# Designing a nanobody against a DUF6673 protein

The target is a DUF6673 domain-containing protein from Oscillospiraceae.

Target sequence: MRINGVELPLDLYDLETAGRVQKALCNLSQELGALERKDVDWCESLREQMGAICRFFDTAFGKGTARRLFGRRQNLRSGYDAVNEFFRAFYEIRSRPDML

Starting nanobody, numbered sequentially along the chain: QVQLQESGGGLVQAGGSLRLSCAASGSMDNVLRLGWYRQAPGKQRELVAAIDAFDTLNYANSVKGRFTISRDNAANTVYLQMNSLKPEDTAVYYCNVLKVPDDSRLASYWGQGTQVTVSS

Computed backbone of the complex, before any changes:
């Protein structure tokens, strides 16, 4: 799949790729779930959310991926747009009849 | 917008079983995690069981081996099978959906809860 002009191969038939994606999704769900229950100010919440998104892409696709996607100026809308593009591709693959 | 409705709670004797259901309506696109939480009187709400988008299961240590989370995607329903119930399992059980936001707002949805009471 391609996100922000970056090619991100999502081959869930490859066991190593599936393992990285599984770990990345587990971490993202834990980090965002925990953040909902924190009493933090607005700016810190945005920073923690963006950090979780960056770690998600680096875990799933390798070190430096978040830097390639978002550059040095991080924008939470761009971050969630990228995650939503990932989820669209992920669920399309998981819905294929030959995906066991 | 996701609406969640729990059912299946009630009074049961220790050692008994209950099956909770959580029916979801609305958009279930981009669900990051589905889960069950519980809150006993005077205690904080705690995670009991969860399924993430990769179908990885997670259980609290206190329920592992006794409780099983599952889902029926066609029915948009999440289940919690509770076996070998103990008085310590007495709590209000809540269904939770965590979605990836469409508009940069973290989206977490909760049901109203269902009471589970385990008598000795």
């Amino acid at each position: 799949m391609r996100i922000n002009g970056v090619e991100l191969p999502l081959d869930l038939y490859d066991l190593e790729t599936a393992g990285r994606v599984q770990k990345a999704l587990c971490n993202l769900s834990q980090e965002l779930g925990a953040l909902e229950r924190k009493d933090v100010d607005w700016c810190e919440s945005l920073r923690e959310q963006m950090g979780a998104i960056c770690r998600f892409f680096d875990t799933a696709f390798g070190k430096g991926t978040a830097r390639r996607l978002f550059g040095r100026r991080q924008n939470l809308r761009s971050g969630y747009d990228a995650v939503n593009e990932f989820f669209r591709a992920f669920y399309e693959i998981r819905s294929r009849p030959d995906m066991l | 917008q996701v609406q969640l409705q729990e059912s299946g709670g009630g009074l049961v004797q220790a050692g008994g079983s209950l099956r909770l259901s959580c029916a979801a309506s609305g958009s279930m696109d981009n669900v990051l995690r589905l889960g069950w939480y519980r809150q006993a009187p005077g205690k904080q709400r705690e995670l009991v069981a969860a399924i993430d988008a990769f179908d990885t299961l997670n259980y609290a240590n206190s329920v592992k081996g006794r409780f099983t989370i599952s889902r029926d995607n066609a029915a948009n329903t999440v289940y919690l099978q509770m076996n070998s119930l103990k008085p310590e399992d007495t709590a209000v059980y809540y269904c939770n959906v965590l979605k990836v936001p469409d508009d940069s707002r973290l989206a977490s949805y909760w049901g109203q809860g269902t009471q589970v009471t385990v008598s000795s």

All structures and binding effects here are predicted by computer, not measured in a lab.

## Round 1: D52→P + S108→T

The nanobody's D52, in CDR2, grazes target L25, C26 and S29, while S108, in CDR3, hydrogen-bonds to target E36. The pair is predicted to diminish binding sharply, so the start remains the working design. No reliable pose emerges, leaving the cause unclear, though proline may strain the loop.

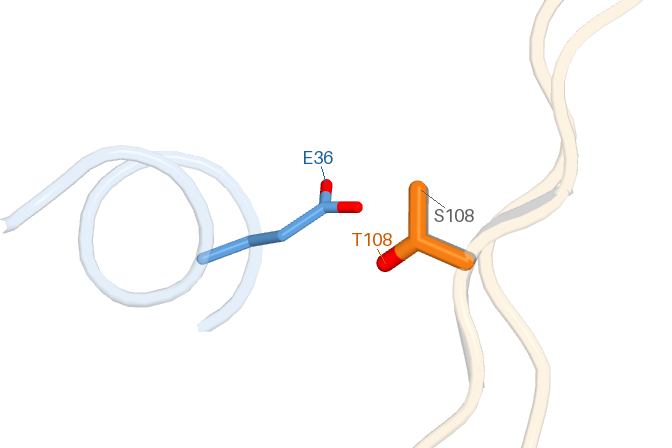
S108→T overlaid on the earlier pose near target E36, with the old side chain gray, the new one orange and the target blue. The close-ups each come from a single predicted structure, whose polar contacts are dashed; a bond that most other predictions lack is treated as absent in the text.

## Round 2: F54→A + D102→P

F54, in CDR2, rests against target A18, V21, Q22, L25 and F90; D102, in CDR3, skims target D81 and N84. These replacements are predicted to boost binding, and both enter the working design. A54 keeps only Q22 and L25, while binder S104 and L106 gain contact with target Y80. Removing an acid near D81 may help, as may a less crowded CDR2.

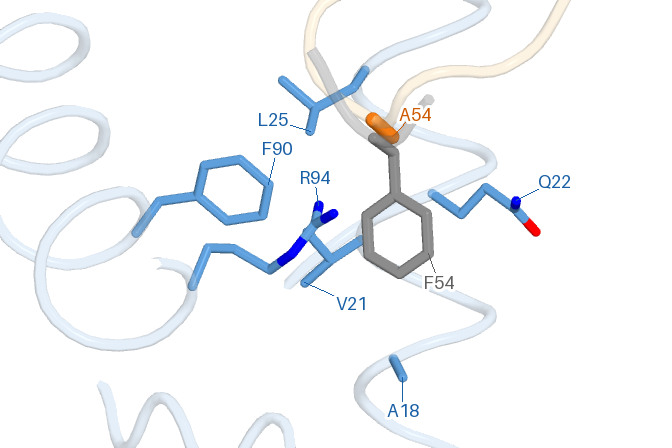
F54→A beside target Q22, L25 and F90.

## Round 3: L98→F + P102→S

In CDR3, L98 leans on target L32 and P102 brushes target N84. The change is predicted to diminish binding greatly and is dropped. F98 spreads onto target G33 and E36, but binder P101 and S104 lose their hydrogen bonds. Extra bulk or a looser loop could be unseating CDR3.

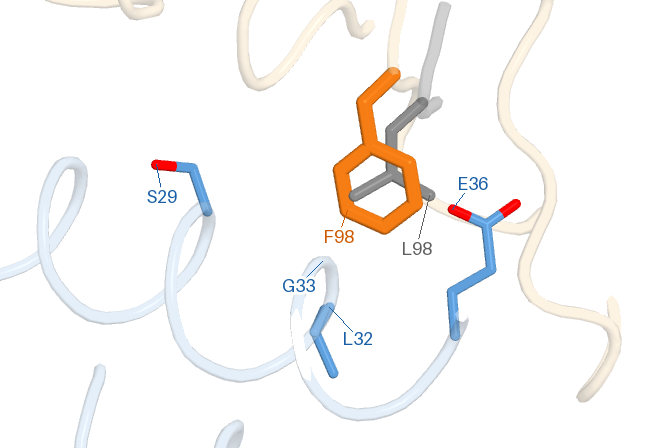
L98→F with target L32, G33 and E36.

## Round 4: N30→W + S104→W

N30, in CDR1, hydrogen-bonds to target N84 and touches F87; S104 bonds to target D81 and lies against Y80. Two tryptophans are predicted to diminish binding steeply, and neither stays. The rings still meet the target, but both hydrogen bonds vanish, suggesting that these sites suit small polar groups.

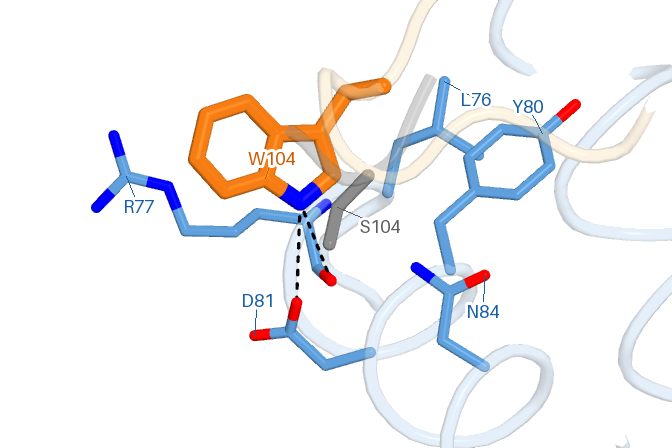
S104→W near target Y80, D81 and N84.

## Round 5: A53→N + R105→N

CDR2's A53 nestles against target L25 and F87, whereas CDR3's R105 hardly reaches target Y80. This variant is predicted to diminish binding severely and is discarded. It has no dependable pose, though a polar amide plausibly fits poorly between two greasy side chains.

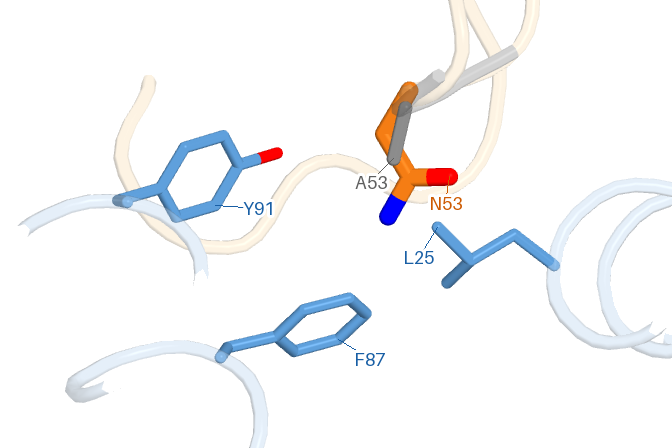
A53→N with target L25, F87 and Y91.

## Round 6: R33→H + A54→F

CDR1's R33 lightly brushes the target around S29 and Q30, and A54 contacts target Q22 and L25. Together, the replacements are predicted to diminish binding markedly, so both are rejected. H33 bonds to S29 and F54 regains target V21 and F90, but binder W110 loses its bond to target E36. The ring may nudge the nanobody out of place.

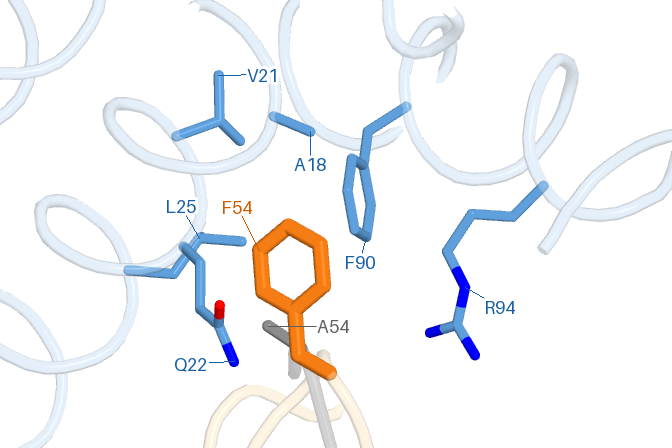
A54→F among target V21, Q22, L25 and F90.

## Round 7: D52→V + R105→M

D52 sits loosely by target L25, C26 and S29, and R105 by target Y80. The swap is predicted to diminish binding substantially and is not kept. V52 presses on L25 and S29, M105 finds no lasting partner, and binder N30 and A53 both leave target F87. Snugger packing at 52 may disturb more useful contacts.

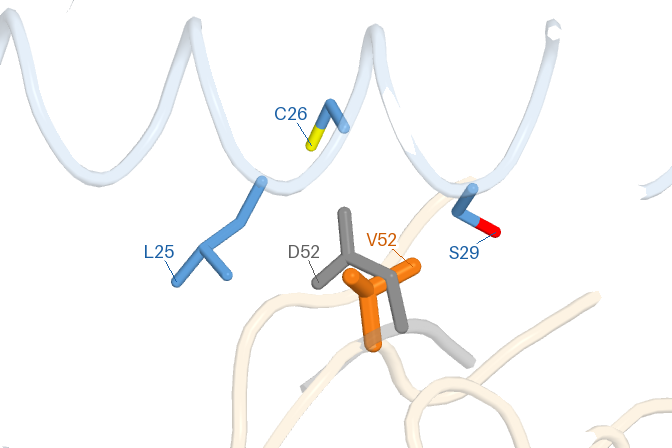
D52→V beside target L25, C26 and S29.

## Round 8: T56→P + S104→G

T56, in CDR2, hydrogen-bonds to target Q22, and S104 to target D81. This combination is predicted to diminish binding heavily, leaving the working design unchanged. P56 meets target Q22 and C26, G104 only skims the surface, and binder N30 releases target N84 and F87. Losing both hydroxyls probably contributes.

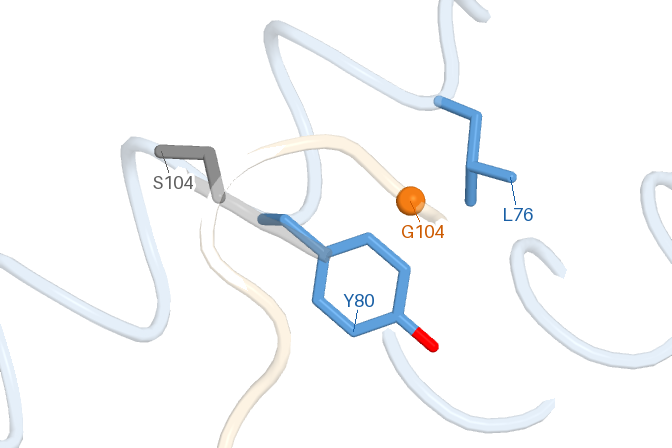
S104→G near target L76 and Y80, with the old binder overlaid on the new pose.

## Round 9: R33→A + P101→Y

R33 hovers near target S29 and Q30, while the backbone of CDR3's P101 bonds to target N84. The pairing is predicted to diminish binding drastically and is set aside. Without a trustworthy pose, contacts cannot explain why.

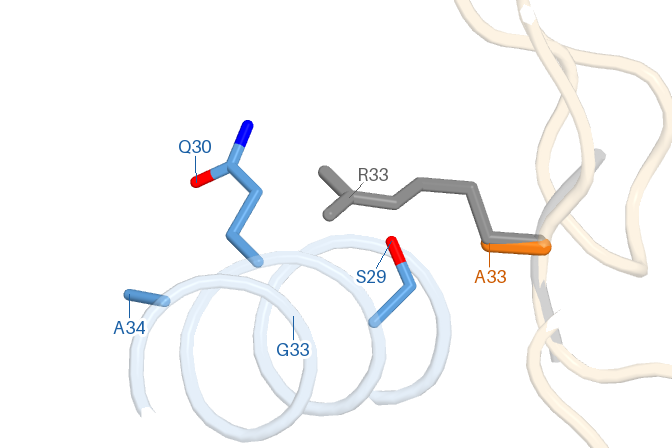
R33→A overlaid on the earlier pose near target S29, Q30, G33 and A34.

## Round 10: N58→D + P101→L

N58, in CDR2, only just reaches target Q30, and P101 holds target N84 through its backbone. The two replacements are predicted to boost binding and join the working design. D58 hydrogen-bonds to Q30, and L101 preserves the backbone bond. Binder R33 now bonds to target S29, and binder D52 to the backbone of target C26, although binder V31 loses target Y91. The richer polar network may explain the gain, but neither replacement can be credited alone.

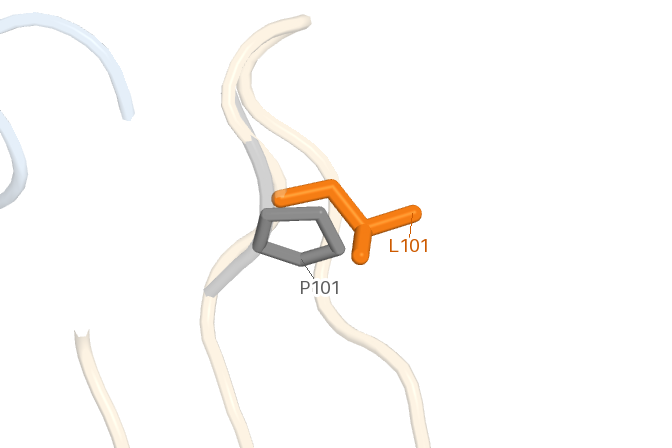
P101→L, with no target residue close enough to draw.

## Round 11: T56→D + S104→Y

T56 now grazes target Q22 and C26, while S104 tucks against target R77, Y80 and D81, bonding to the last. The variant is predicted to diminish binding strongly and goes no further. The nanobody adopts a different pose, with both new residues making only glancing contact. Tyrosine may be too large for serine's niche.

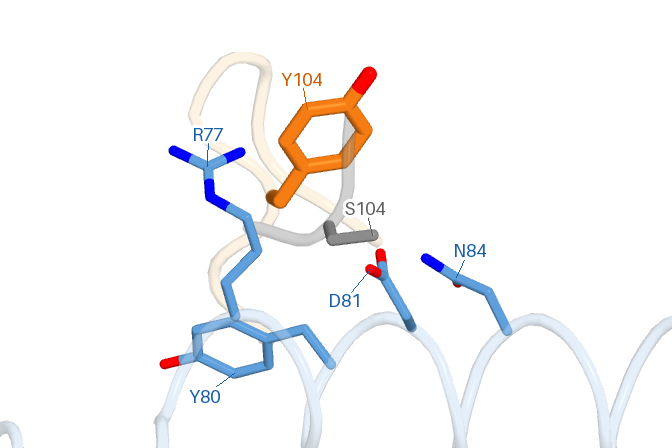
S104→Y near target R77, Y80 and D81.

## Round 12: M28→L + A54→V

CDR1's M28 has no stable target contact, and A54 sits on target Q22 and L25. These replacements are predicted to diminish binding, so neither is retained. L28 remains unengaged. V54 adds target F90, but binder D55 loses its salt bridge to target R94 and D52 its hydrogen bond. Even modest bulk at 54 may displace CDR2.

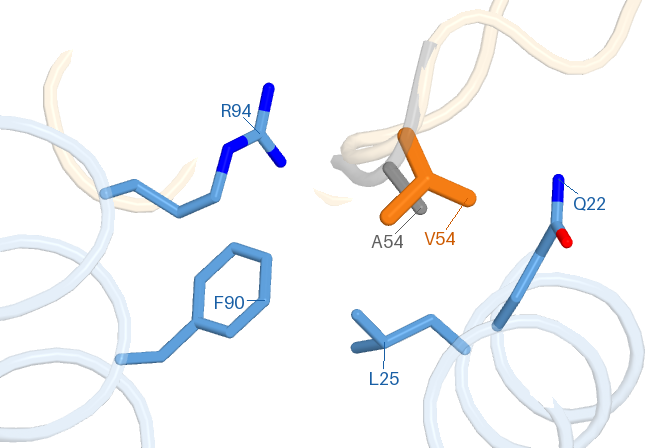
A54→V with target Q22, L25, F90 and R94.

## Round 13: D52→Q + D55→W

In CDR2, D52 bonds to the backbone of target C26 and D55 pairs with target R94. Replacing both is predicted to diminish binding considerably, and the aspartates stay. The pose shifts, with Q52 against target S29 and W55 against R94. Packing apparently cannot substitute for the two polar links.

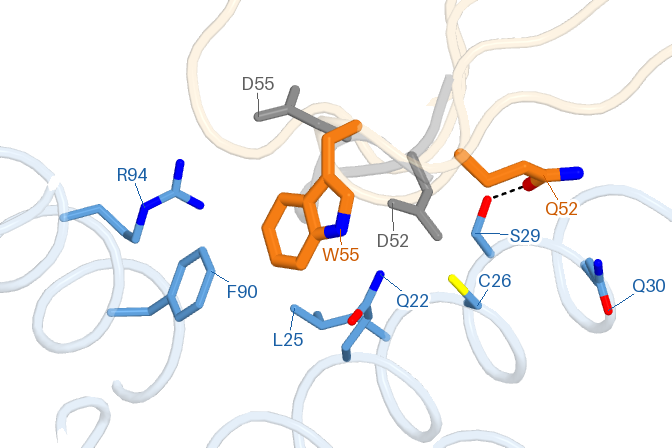
D52→Q + D55→W with target C26, S29 and R94.

## Round 14: D55→L + L106→M

D55 forms the salt bridge with target R94, and CDR3's L106 spans target L32 and Y80. This pair is predicted to diminish binding and is left behind. M106 keeps both partners, whereas L55 scarcely meets R94, making the lost charge pairing the likelier cause.

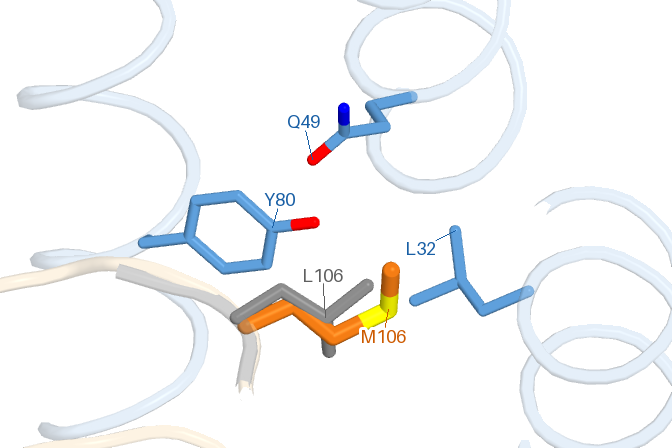
L106→M with target L32, Q49 and Y80.

## Round 15: L98→I + L106→E

Both leucines contact target L32, and L106 also reaches target Y80. The change is predicted to diminish binding by a wide margin, so it is abandoned. I98 only brushes target G33, and E106 makes no steady contact. This hydrophobic patch probably disfavors charge and may be sensitive to side-chain shape.

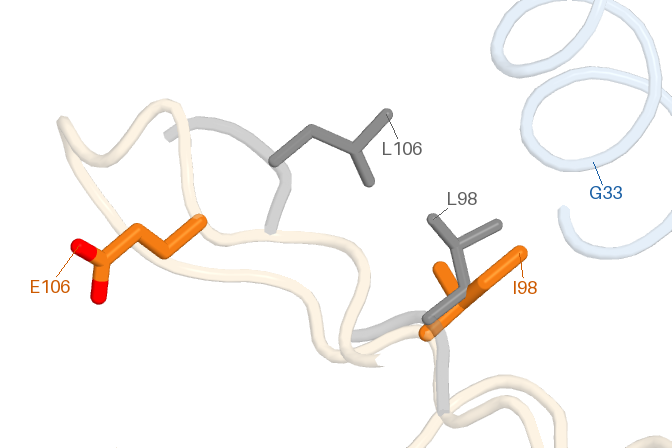
L98→I + L106→E near target G33, with the old binder overlaid on the new pose.

## Round 16: D58→K + P102→R

D58 hydrogen-bonds to target Q30, and P102 lies lightly against target N84. Two positive side chains here are predicted to diminish binding, and neither is adopted. K58 loses the Q30 bond, R102 adds no firm contact, and binder R33 lets go of target S29. A thinner polar network could account for the decline.

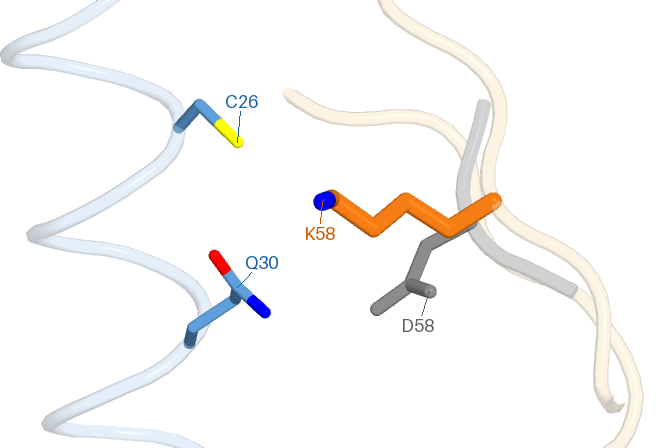
D58→K beside target C26 and Q30.

## Round 17: A54→L + P102→F

A54 touches target Q22 and L25, while P102 skims target N84. The replacements are predicted to diminish binding, and the working design stands. F102 stays peripheral. L54 adds target V21, F90 and R94, but binder A53 loses target F87, again suggesting that bulk at 54 costs its neighbors.

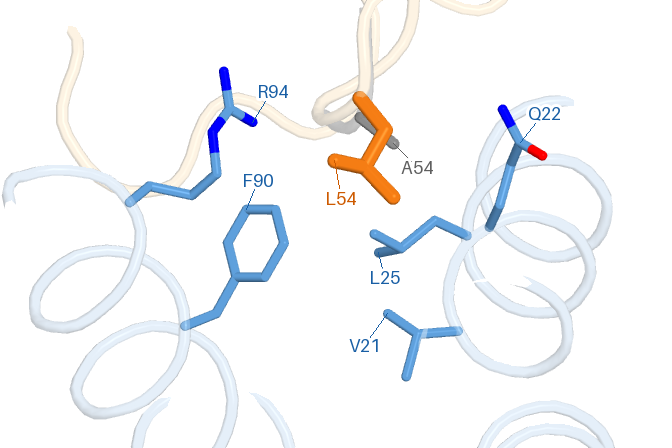
A54→L among target V21, Q22, L25, F90 and R94.

## What this target wants

The best design comes from round 10 and carries F54→A + N58→D + P101→L + D102→P. It has a confidently modelled interface and is predicted to bind far better than the start.

Final sequence: QVQLQESGGGLVQAGGSLRLSCAASGSMDNVLRLGWYRQAPGKQRELVAAIDAADTLDYANSVKGRFTISRDNAANTVYLQMNSLKPEDTAVYYCNVLKVLPDSRLASYWGQGTQVTVSS

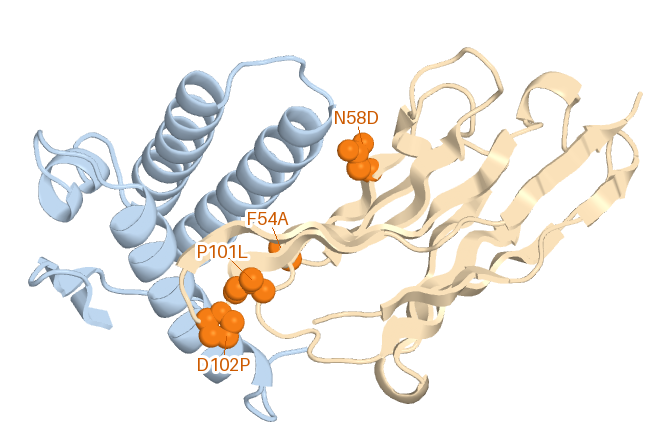
The final complex, with the target pale blue, the binder pale orange and side chains that differ from the start as orange spheres.

Because replacements came in pairs, preferences at single positions are inferences. Against this helical surface, the predictions favor compact hydrophobic packing: binder A53 on target L25 and F87, binder A54 on target Q22 and L25, and leucines at binder 98 and 106 on target L32. Binder L32 and V100 extend that packing to target F87 and Y80, respectively.

They also favor well-matched polar partners. Aspartates at binder 52, 55 and 58 engage the target's C26 backbone, R94 and Q30. Binder R33 bonds to target S29, binder N30 and the L101 backbone to target N84, and binder S108 and W110 to target E36. Serine suits binder 104, facing target D81, and proline at 102 may steady CDR3.

The predictions argue against enlarging binder 54, putting a ring or glycine at 104, charging 106, or trading the CDR2 aspartates for extra packing.